Client: The target is a four helix bundle protein from a Phycisphaeraceae bacterium.

Target sequence: MPLDASYKKLPACRTSMRLASAVYALTRHFPDDEKSGLSATLKRSAAALPTRLAESHQAADPDGSARAIDGAQTALRELGAYLDVAQRLRMTSRWRFRAARRQADKLADRLGAMVDRLSEADAERIS

Starting nanobody, numbered sequentially along its chain: EVQLVESGGGTVQPGGSLRLSCEVSGTPKRRSLIGWDRQAPGKQRELVATITDEDVKFYADSVKGRFAISRDKDKNTVYLEMNNLKPEDTAVYYCDVFRPDDRDDGDDHSWGQGTQVTVSS

Consultant: Every structure and outcome here is a computed prediction, not a measurement.

Client: Which way does L33Y shift affinity for the target?

Consultant: Downward; predicted affinity drops sharply. Leu33, in the binder's CDR1, rests against target Asp84, Val85 and Arg88. With tyrosine there, the binder has no reliable placement, which suggests that the larger, more polar ring fits this helical surface poorly. Leu33 stays.

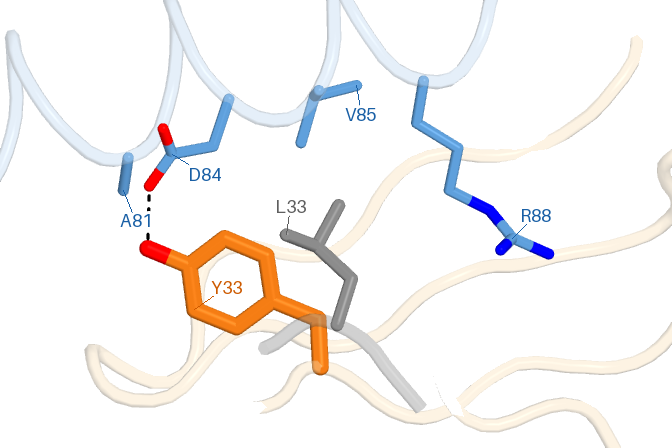
L33Y beside target Ala81, Asp84, Val85 and Arg88, with the old side chain gray, the new one orange and target residues blue. In every panel, a dashed line is a polar contact in that particular model; the text counts only contacts that most of the models share.

Client: I'm thinking about V56W for the binder. Worth it?

Consultant: Probably not; binding is predicted to fall. Val56, in CDR2, touches target Ala81 and Tyr82. Tryptophan keeps Ala81 but trades Tyr82 for Glu78, and a charged neighbor may suit a hydrophobic side chain less well than an aromatic one. Val56 stays.

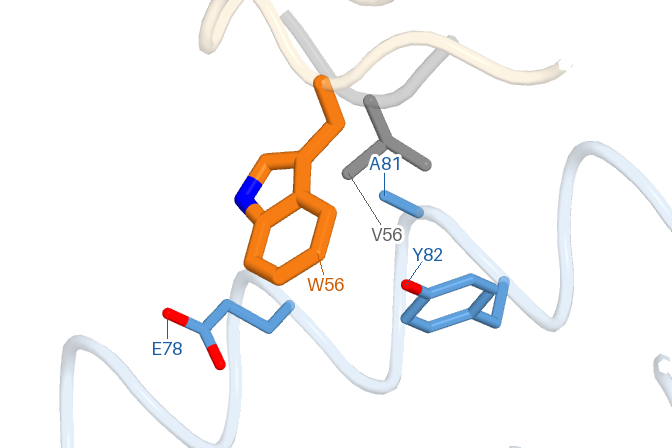
V56W with target Glu78, Ala81 and Tyr82.

Client: Estimate whether T52S improves, impairs or maintains binding.

Consultant: It is predicted to improve binding. Thr52, in CDR2, lies against target Ala81, which serine only grazes, while the binder's framework Leu47 gains contact with target Arg88. Removing a methyl group may let the surfaces settle together better. T52S is carried forward as the best design so far.

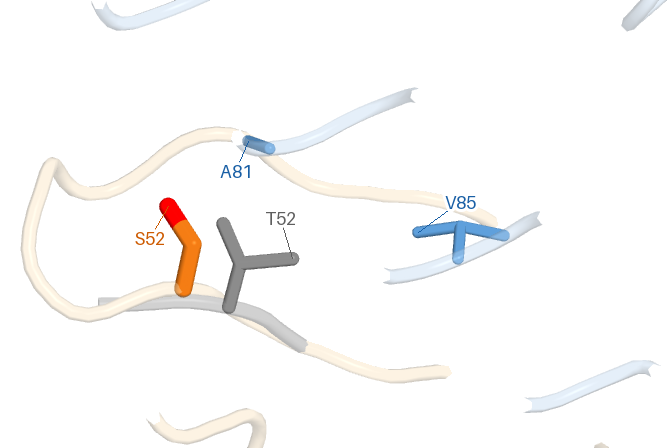
T52S with target Ala81 and Val85.

Client: With E54Q added, does the binder become less sticky toward the target?

Consultant: No, it is predicted to be about equally sticky. Glu54, in CDR2, forms a salt bridge with target Arg77. Glutamine keeps the contact without the charge, and a backbone hydrogen bond appears between binder Pro100 and target Arg94. The bridge looks dispensable, but the substitution is not kept.

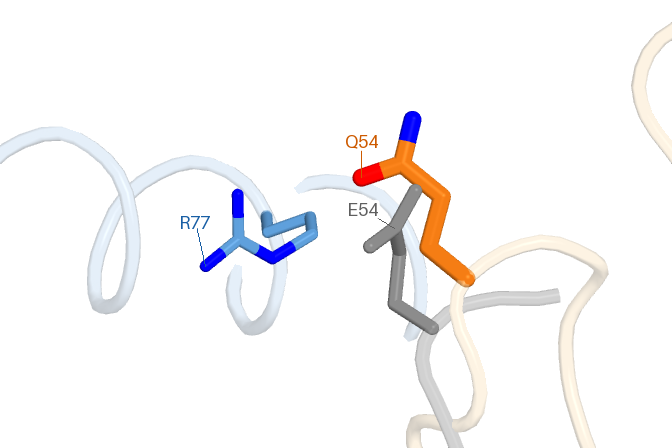
E54Q with target Arg77.

Client: Predict the direction in which E54T shifts affinity.

Consultant: Neither direction; computed affinity is about unchanged. Threonine also gives up the salt bridge while still touching target Arg77. With two neutral replacements tolerated, the charge probably adds little here. Glu54 remains.

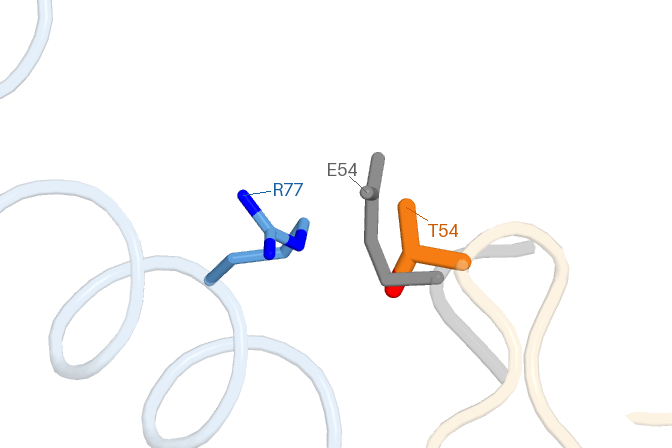
E54T with target Arg77.

Client: Is K29F/F98W/H109D worth making?

Consultant: Probably not; weaker binding is predicted. Binder position 29, in CDR1, has no lasting target contact either way. In CDR3, Trp98 meets target Gln87 and Arg88 as Phe98 does. However, Asp109 only brushes Arg88, which His109 leans on, and binder Leu47 loses that arginine too. Suspicion falls on H109D, though this variant cannot separate the substitutions. None is kept.

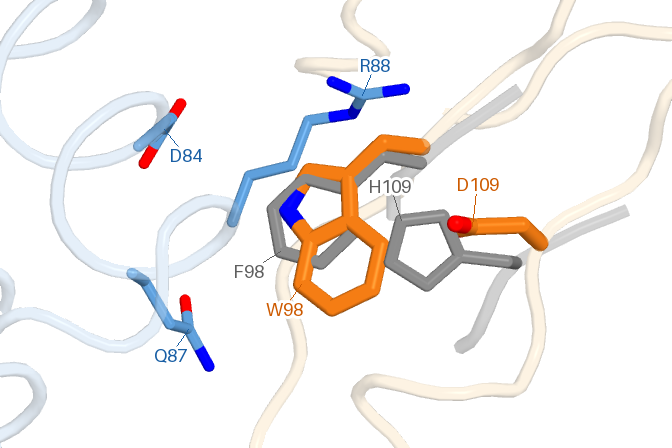
F98W and H109D with target Asp84, Gln87 and Arg88.

Client: Does H109N improve, impair or maintain binding?

Consultant: It is expected to impair binding. Asparagine scarcely reaches target Arg88, and binder Leu47 again loses its contact there. The histidine ring probably offers the arginine a broad surface that a small amide cannot. His109 stays.

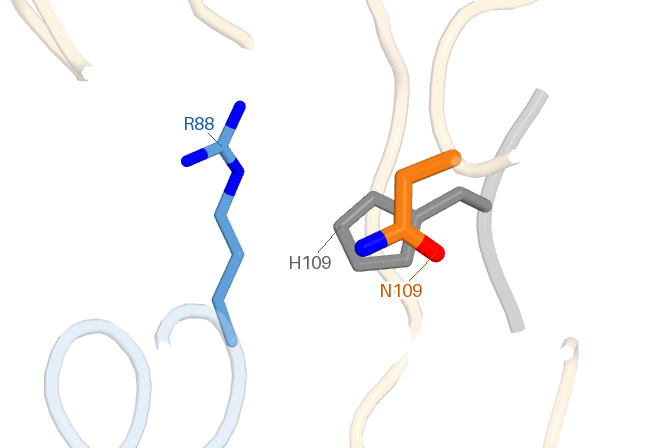
H109N with target Arg88, the old binder overlaid on the new pose.

Client: Does the F98P variant become less sticky?

Consultant: Yes, far less sticky, by prediction. Binder Phe98 covers target Gln87 and Arg88, whereas proline reaches only Arg88. Target Asp84 also loses its salt bridge with binder Arg31 and its contact with binder Pro100. Proline removes the aromatic ring and constrains the backbone, which may distort CDR3. It is not kept.

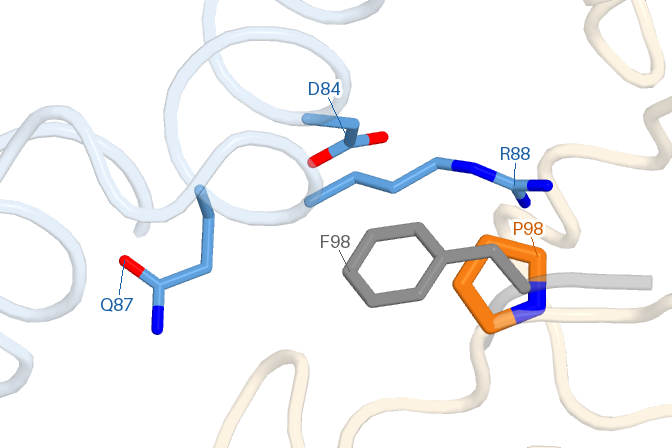
F98P with target Asp84, Gln87 and Arg88.

Client: Which way does F98L move affinity?

Consultant: Downward; modelled affinity drops. Leucine also keeps target Arg88 and loses Gln87, and the binder shifts. Its Thr50 gains target Val85, and its Ala60 and Asp61 reach target Ser36. Meanwhile, binder Arg31 and Asp37 lose their salt bridges to target Asp84 and Arg88, respectively, and binder Leu47 leaves Arg88. Hydrophobicity alone seems insufficient without a broad ring. Phe98 stays.

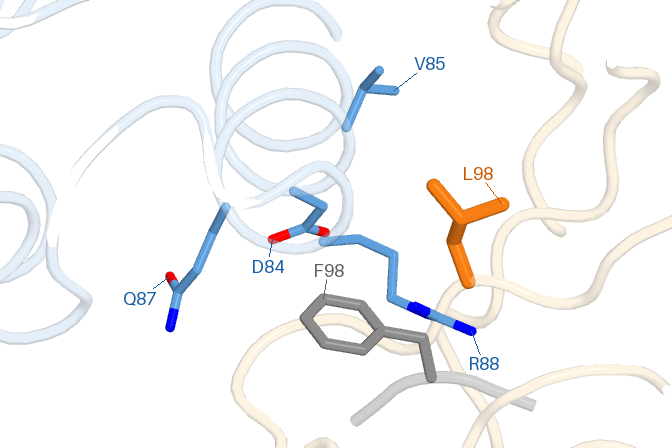
F98L with target Asp84, Val85, Gln87 and Arg88.

Client: What about L33T/T50R/P100L? Worth it?

Consultant: Probably not; binding is predicted to fall steeply. Beforehand, binder Leu33 sits against target Asp84, Val85 and Arg88, Thr50 in CDR2 grazes Val85, and Pro100 in CDR3 touches Asp84. The variant has no dependable pose, so contacts cannot show which substitution is responsible. All are discarded.

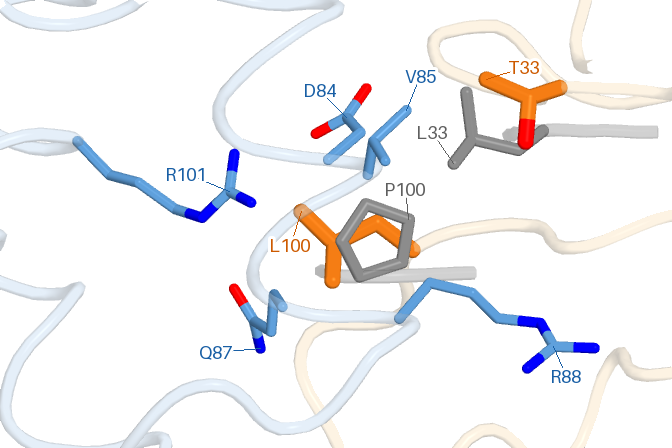
P100L and L33T with target Asp84, Val85, Gln87, Arg88 and Arg101.

Client: Estimate whether H109D alone improves, impairs or maintains binding.

Consultant: It impairs predicted binding. Aspartate might seem a natural partner for target Arg88, but it makes no stable target contact, and binder Leu47 loses Arg88 as well. As with asparagine, the missing ring seems to matter. This substitution could account for the decline with K29F/F98W/H109D. His109 stays.

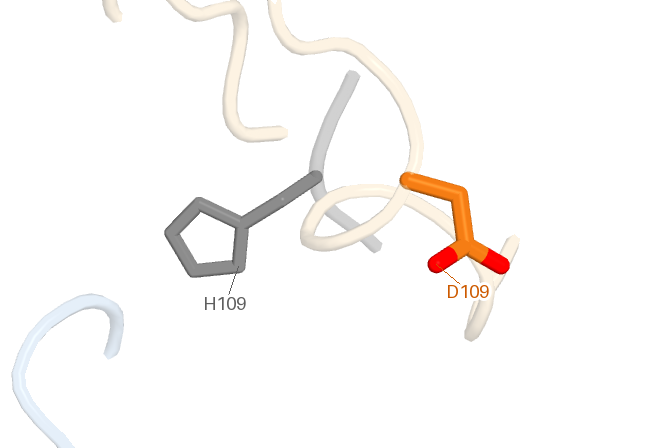
H109D, the old binder overlaid on the new pose, with no target residue near enough to draw.

Client: With D102Y, does the binder become less sticky?

Consultant: No, about equally sticky in the prediction. Asp102, in CDR3, has a backbone hydrogen bond with target Arg94. Tyrosine instead has one with target Arg98, lies against Arg101 and hydrogen-bonds to the target's Asp105. The contacts change without a net benefit, so the best design so far still carries only T52S.

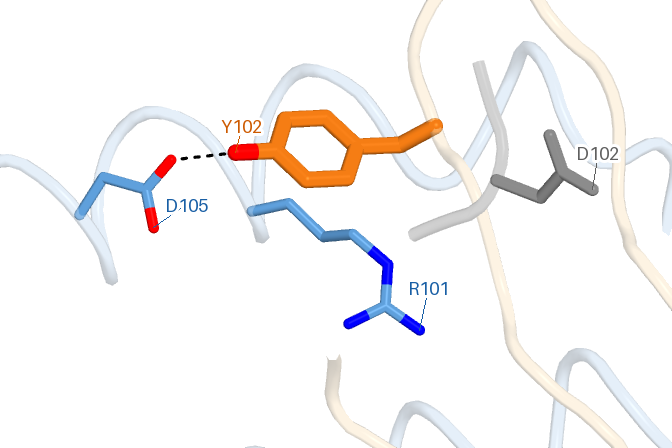
D102Y with target Arg101 and Asp105, the old binder overlaid on the new pose.

Client: Predict the direction in which F58I/F98W/P100Y shifts affinity.

Consultant: Upward; predicted affinity rises. In CDR2, Ile58 meets target Ala81 and Tyr82, where Phe58 meets Val85 and Leu89. In CDR3, Trp98 keeps target Gln87 and Arg88 and adds Asp84 and Phe97, while Tyr100 exchanges proline's Asp84 contact for Phe97 and Arg101.

Elsewhere, binder Asp105 gains a salt bridge with target Arg98, and binder Val56 trades target Tyr82 for Arg77. There are possible costs: binder Asp53 approaches the like-charged target Asp84, and binder Leu47 leaves target Arg88 and Leu89. Aromatic packing around Phe97 may outweigh these, but no single substitution can take the credit. All three join T52S in the best design so far.

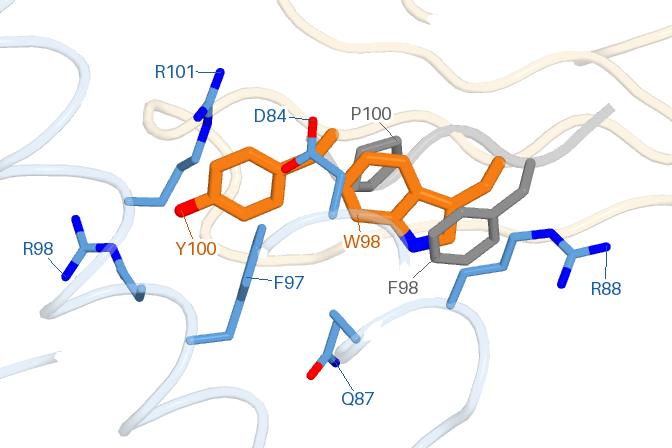
F98W and P100Y with target Asp84, Gln87, Arg88, Phe97, Arg98 and Arg101.

Client: I'm considering R31Q/I58K/D102W. Worth it?

Consultant: Probably not; a large loss of binding is predicted, with a different pose. In the best design so far, binder Arg31 and Asp102 form salt bridges with target Asp105 and Arg98, respectively. Both vanish: Gln31 touches target Arg77, and Trp102 lies among target Gly80, Leu83, Arg101 and Ala104. Binder Lys58 keeps target Tyr82 but sits near the positive Arg44. Poorer charge matching may contribute, and the variant is dropped.

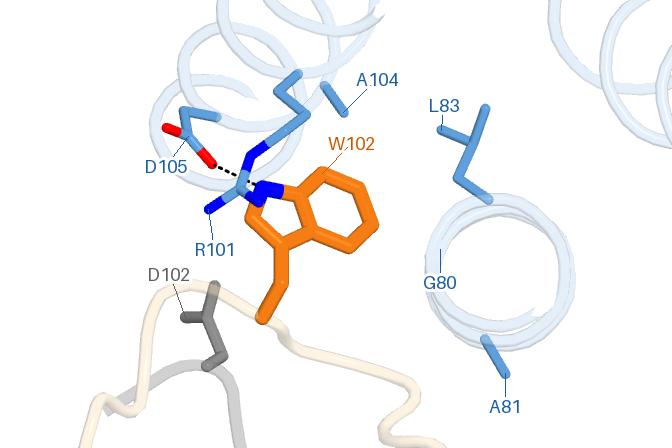
D102W with target Gly80, Leu83, Arg101 and Ala104, the old binder overlaid on the new pose.

Client: Does E54R/D96N/Y100R improve, impair or maintain binding?

Consultant: It is expected to maintain binding. Binder position 54 still touches target Arg77, and Asn96, in CDR3, replaces a salt bridge to target Arg88 with a hydrogen bond. Binder Arg100 loses target Phe97 and lies against the like-charged Arg101, but gains Gln87 and a salt bridge to Asp84. Binder Arg31 moves clear of Arg101, while binder Asp105 loses its bridge to target Arg98. Gains and losses may cancel, and nothing is carried forward.

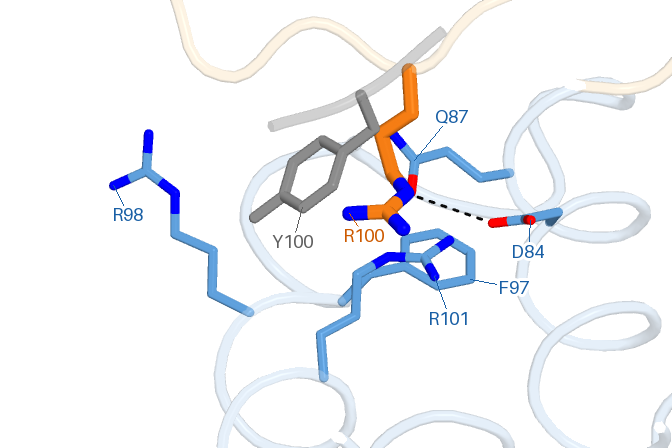
Y100R with target Asp84, Gln87, Phe97, Arg98 and Arg101.

Client: Is the R30D/L33F/E54W variant less sticky toward the target?

Consultant: Yes, it is predicted to be much less sticky. In CDR1, Arg30 touches target Asp105, whereas Asp30 finds no steady partner. The binder sits differently, with Phe33 on target Met17 and Trp54 on target Tyr24, Ala25 and Arg28. The result echoes L33Y, hinting that a ring fits poorly at position 33, although the other substitutions may share the blame. None is kept.

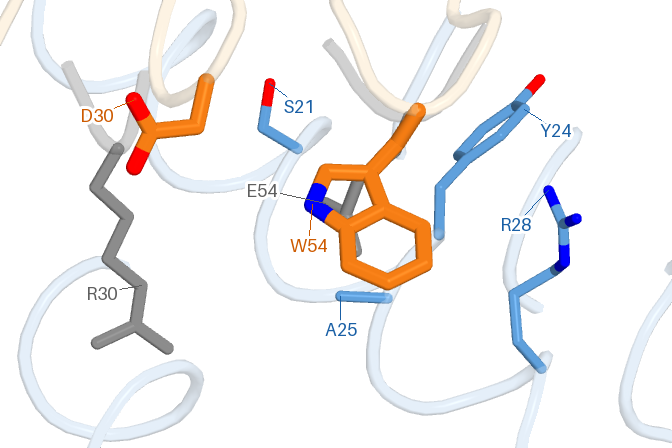
E54W and R30D with target Ser21, Tyr24, Ala25 and Arg28, the old binder overlaid on the new pose.

Client: Which way does D107S shift affinity?

Consultant: Neither way; predicted affinity is about the same. Asp107, in CDR3, hydrogen-bonds to target Gln87 and forms salt bridges with Arg90 and Arg94. Serine holds none of these, and binder His109 loses target Arg88. The contacts do not explain why this costs so little. Asp107 stays.

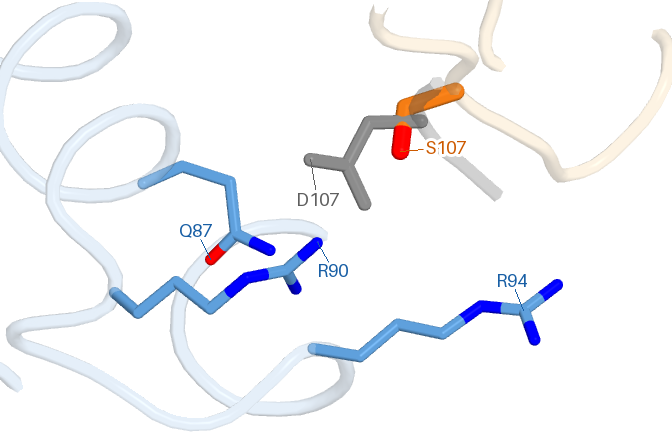
D107S with target Gln87, Arg90 and Arg94.

Client: Would D105S in the binder be worth it?

Consultant: Not for binding; no real change is expected. This CDR3 aspartate lies against target Arg98 and forms a salt bridge with it, while Ser105 has a backbone hydrogen bond with target Arg94. Water competes for surface charges, which may make this bridge easy to spare. The substitution is not adopted.

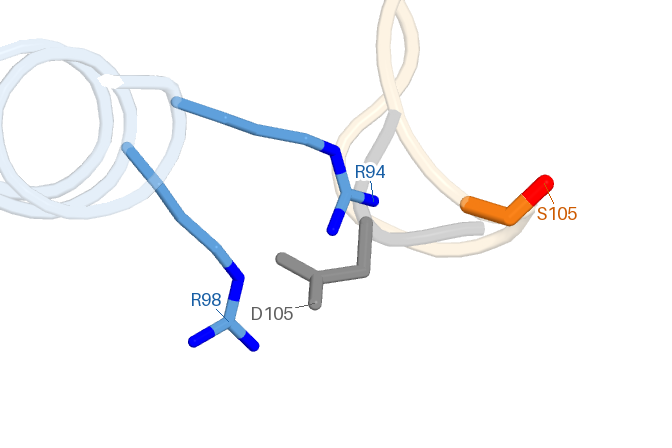
Binder D105S with target Arg94 and Arg98.

Client: Which design is best overall?

Consultant: The one carrying T52S/F58I/F98W/P100Y. It is predicted to bind far better than the starting nanobody, and its interface is modelled with confidence.

Final sequence: EVQLVESGGGTVQPGGSLRLSCEVSGTPKRRSLIGWDRQAPGKQRELVATISDEDVKIYADSVKGRFAISRDKDKNTVYLEMNNLKPEDTAVYYCDVWRYDDRDDGDDHSWGQGTQVTVSS

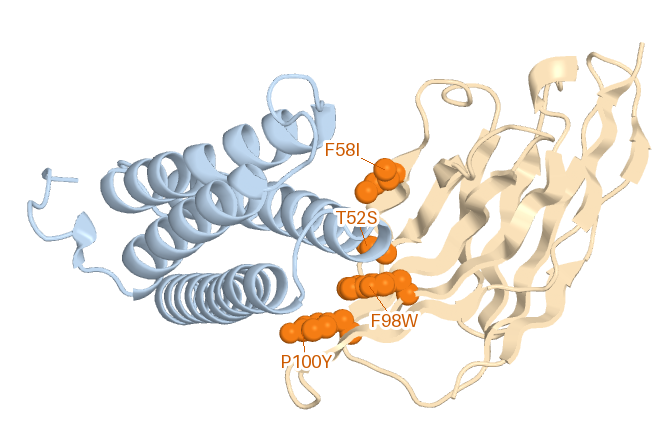
The whole final complex, with the target pale blue, the binder pale orange and side chains that differ from the start as orange spheres.

Client: What does this target want from a binder?

Consultant: The predictions favor close packing around target Asp84, Val85, Gln87 and Arg88. On the binder, that means leucine at 33, a broad aromatic at 98 and histidine at 109, with Asp37 and Asp96 pairing with Arg88. They also favor small Ser52 and compact Val56 near target Ala81. Ile58, Trp98 and Tyr100 are favored as a set, with both rings reaching target Phe97.

Although the site is rich in arginine, the acidic side chains at binder 54, 102, 105 and 107 can each be replaced singly at little predicted cost, so shape appears to matter more than any one of those charges. The predictions argue against bulky rings at 33 or 56, proline or leucine at 98, and aspartate or asparagine at 109.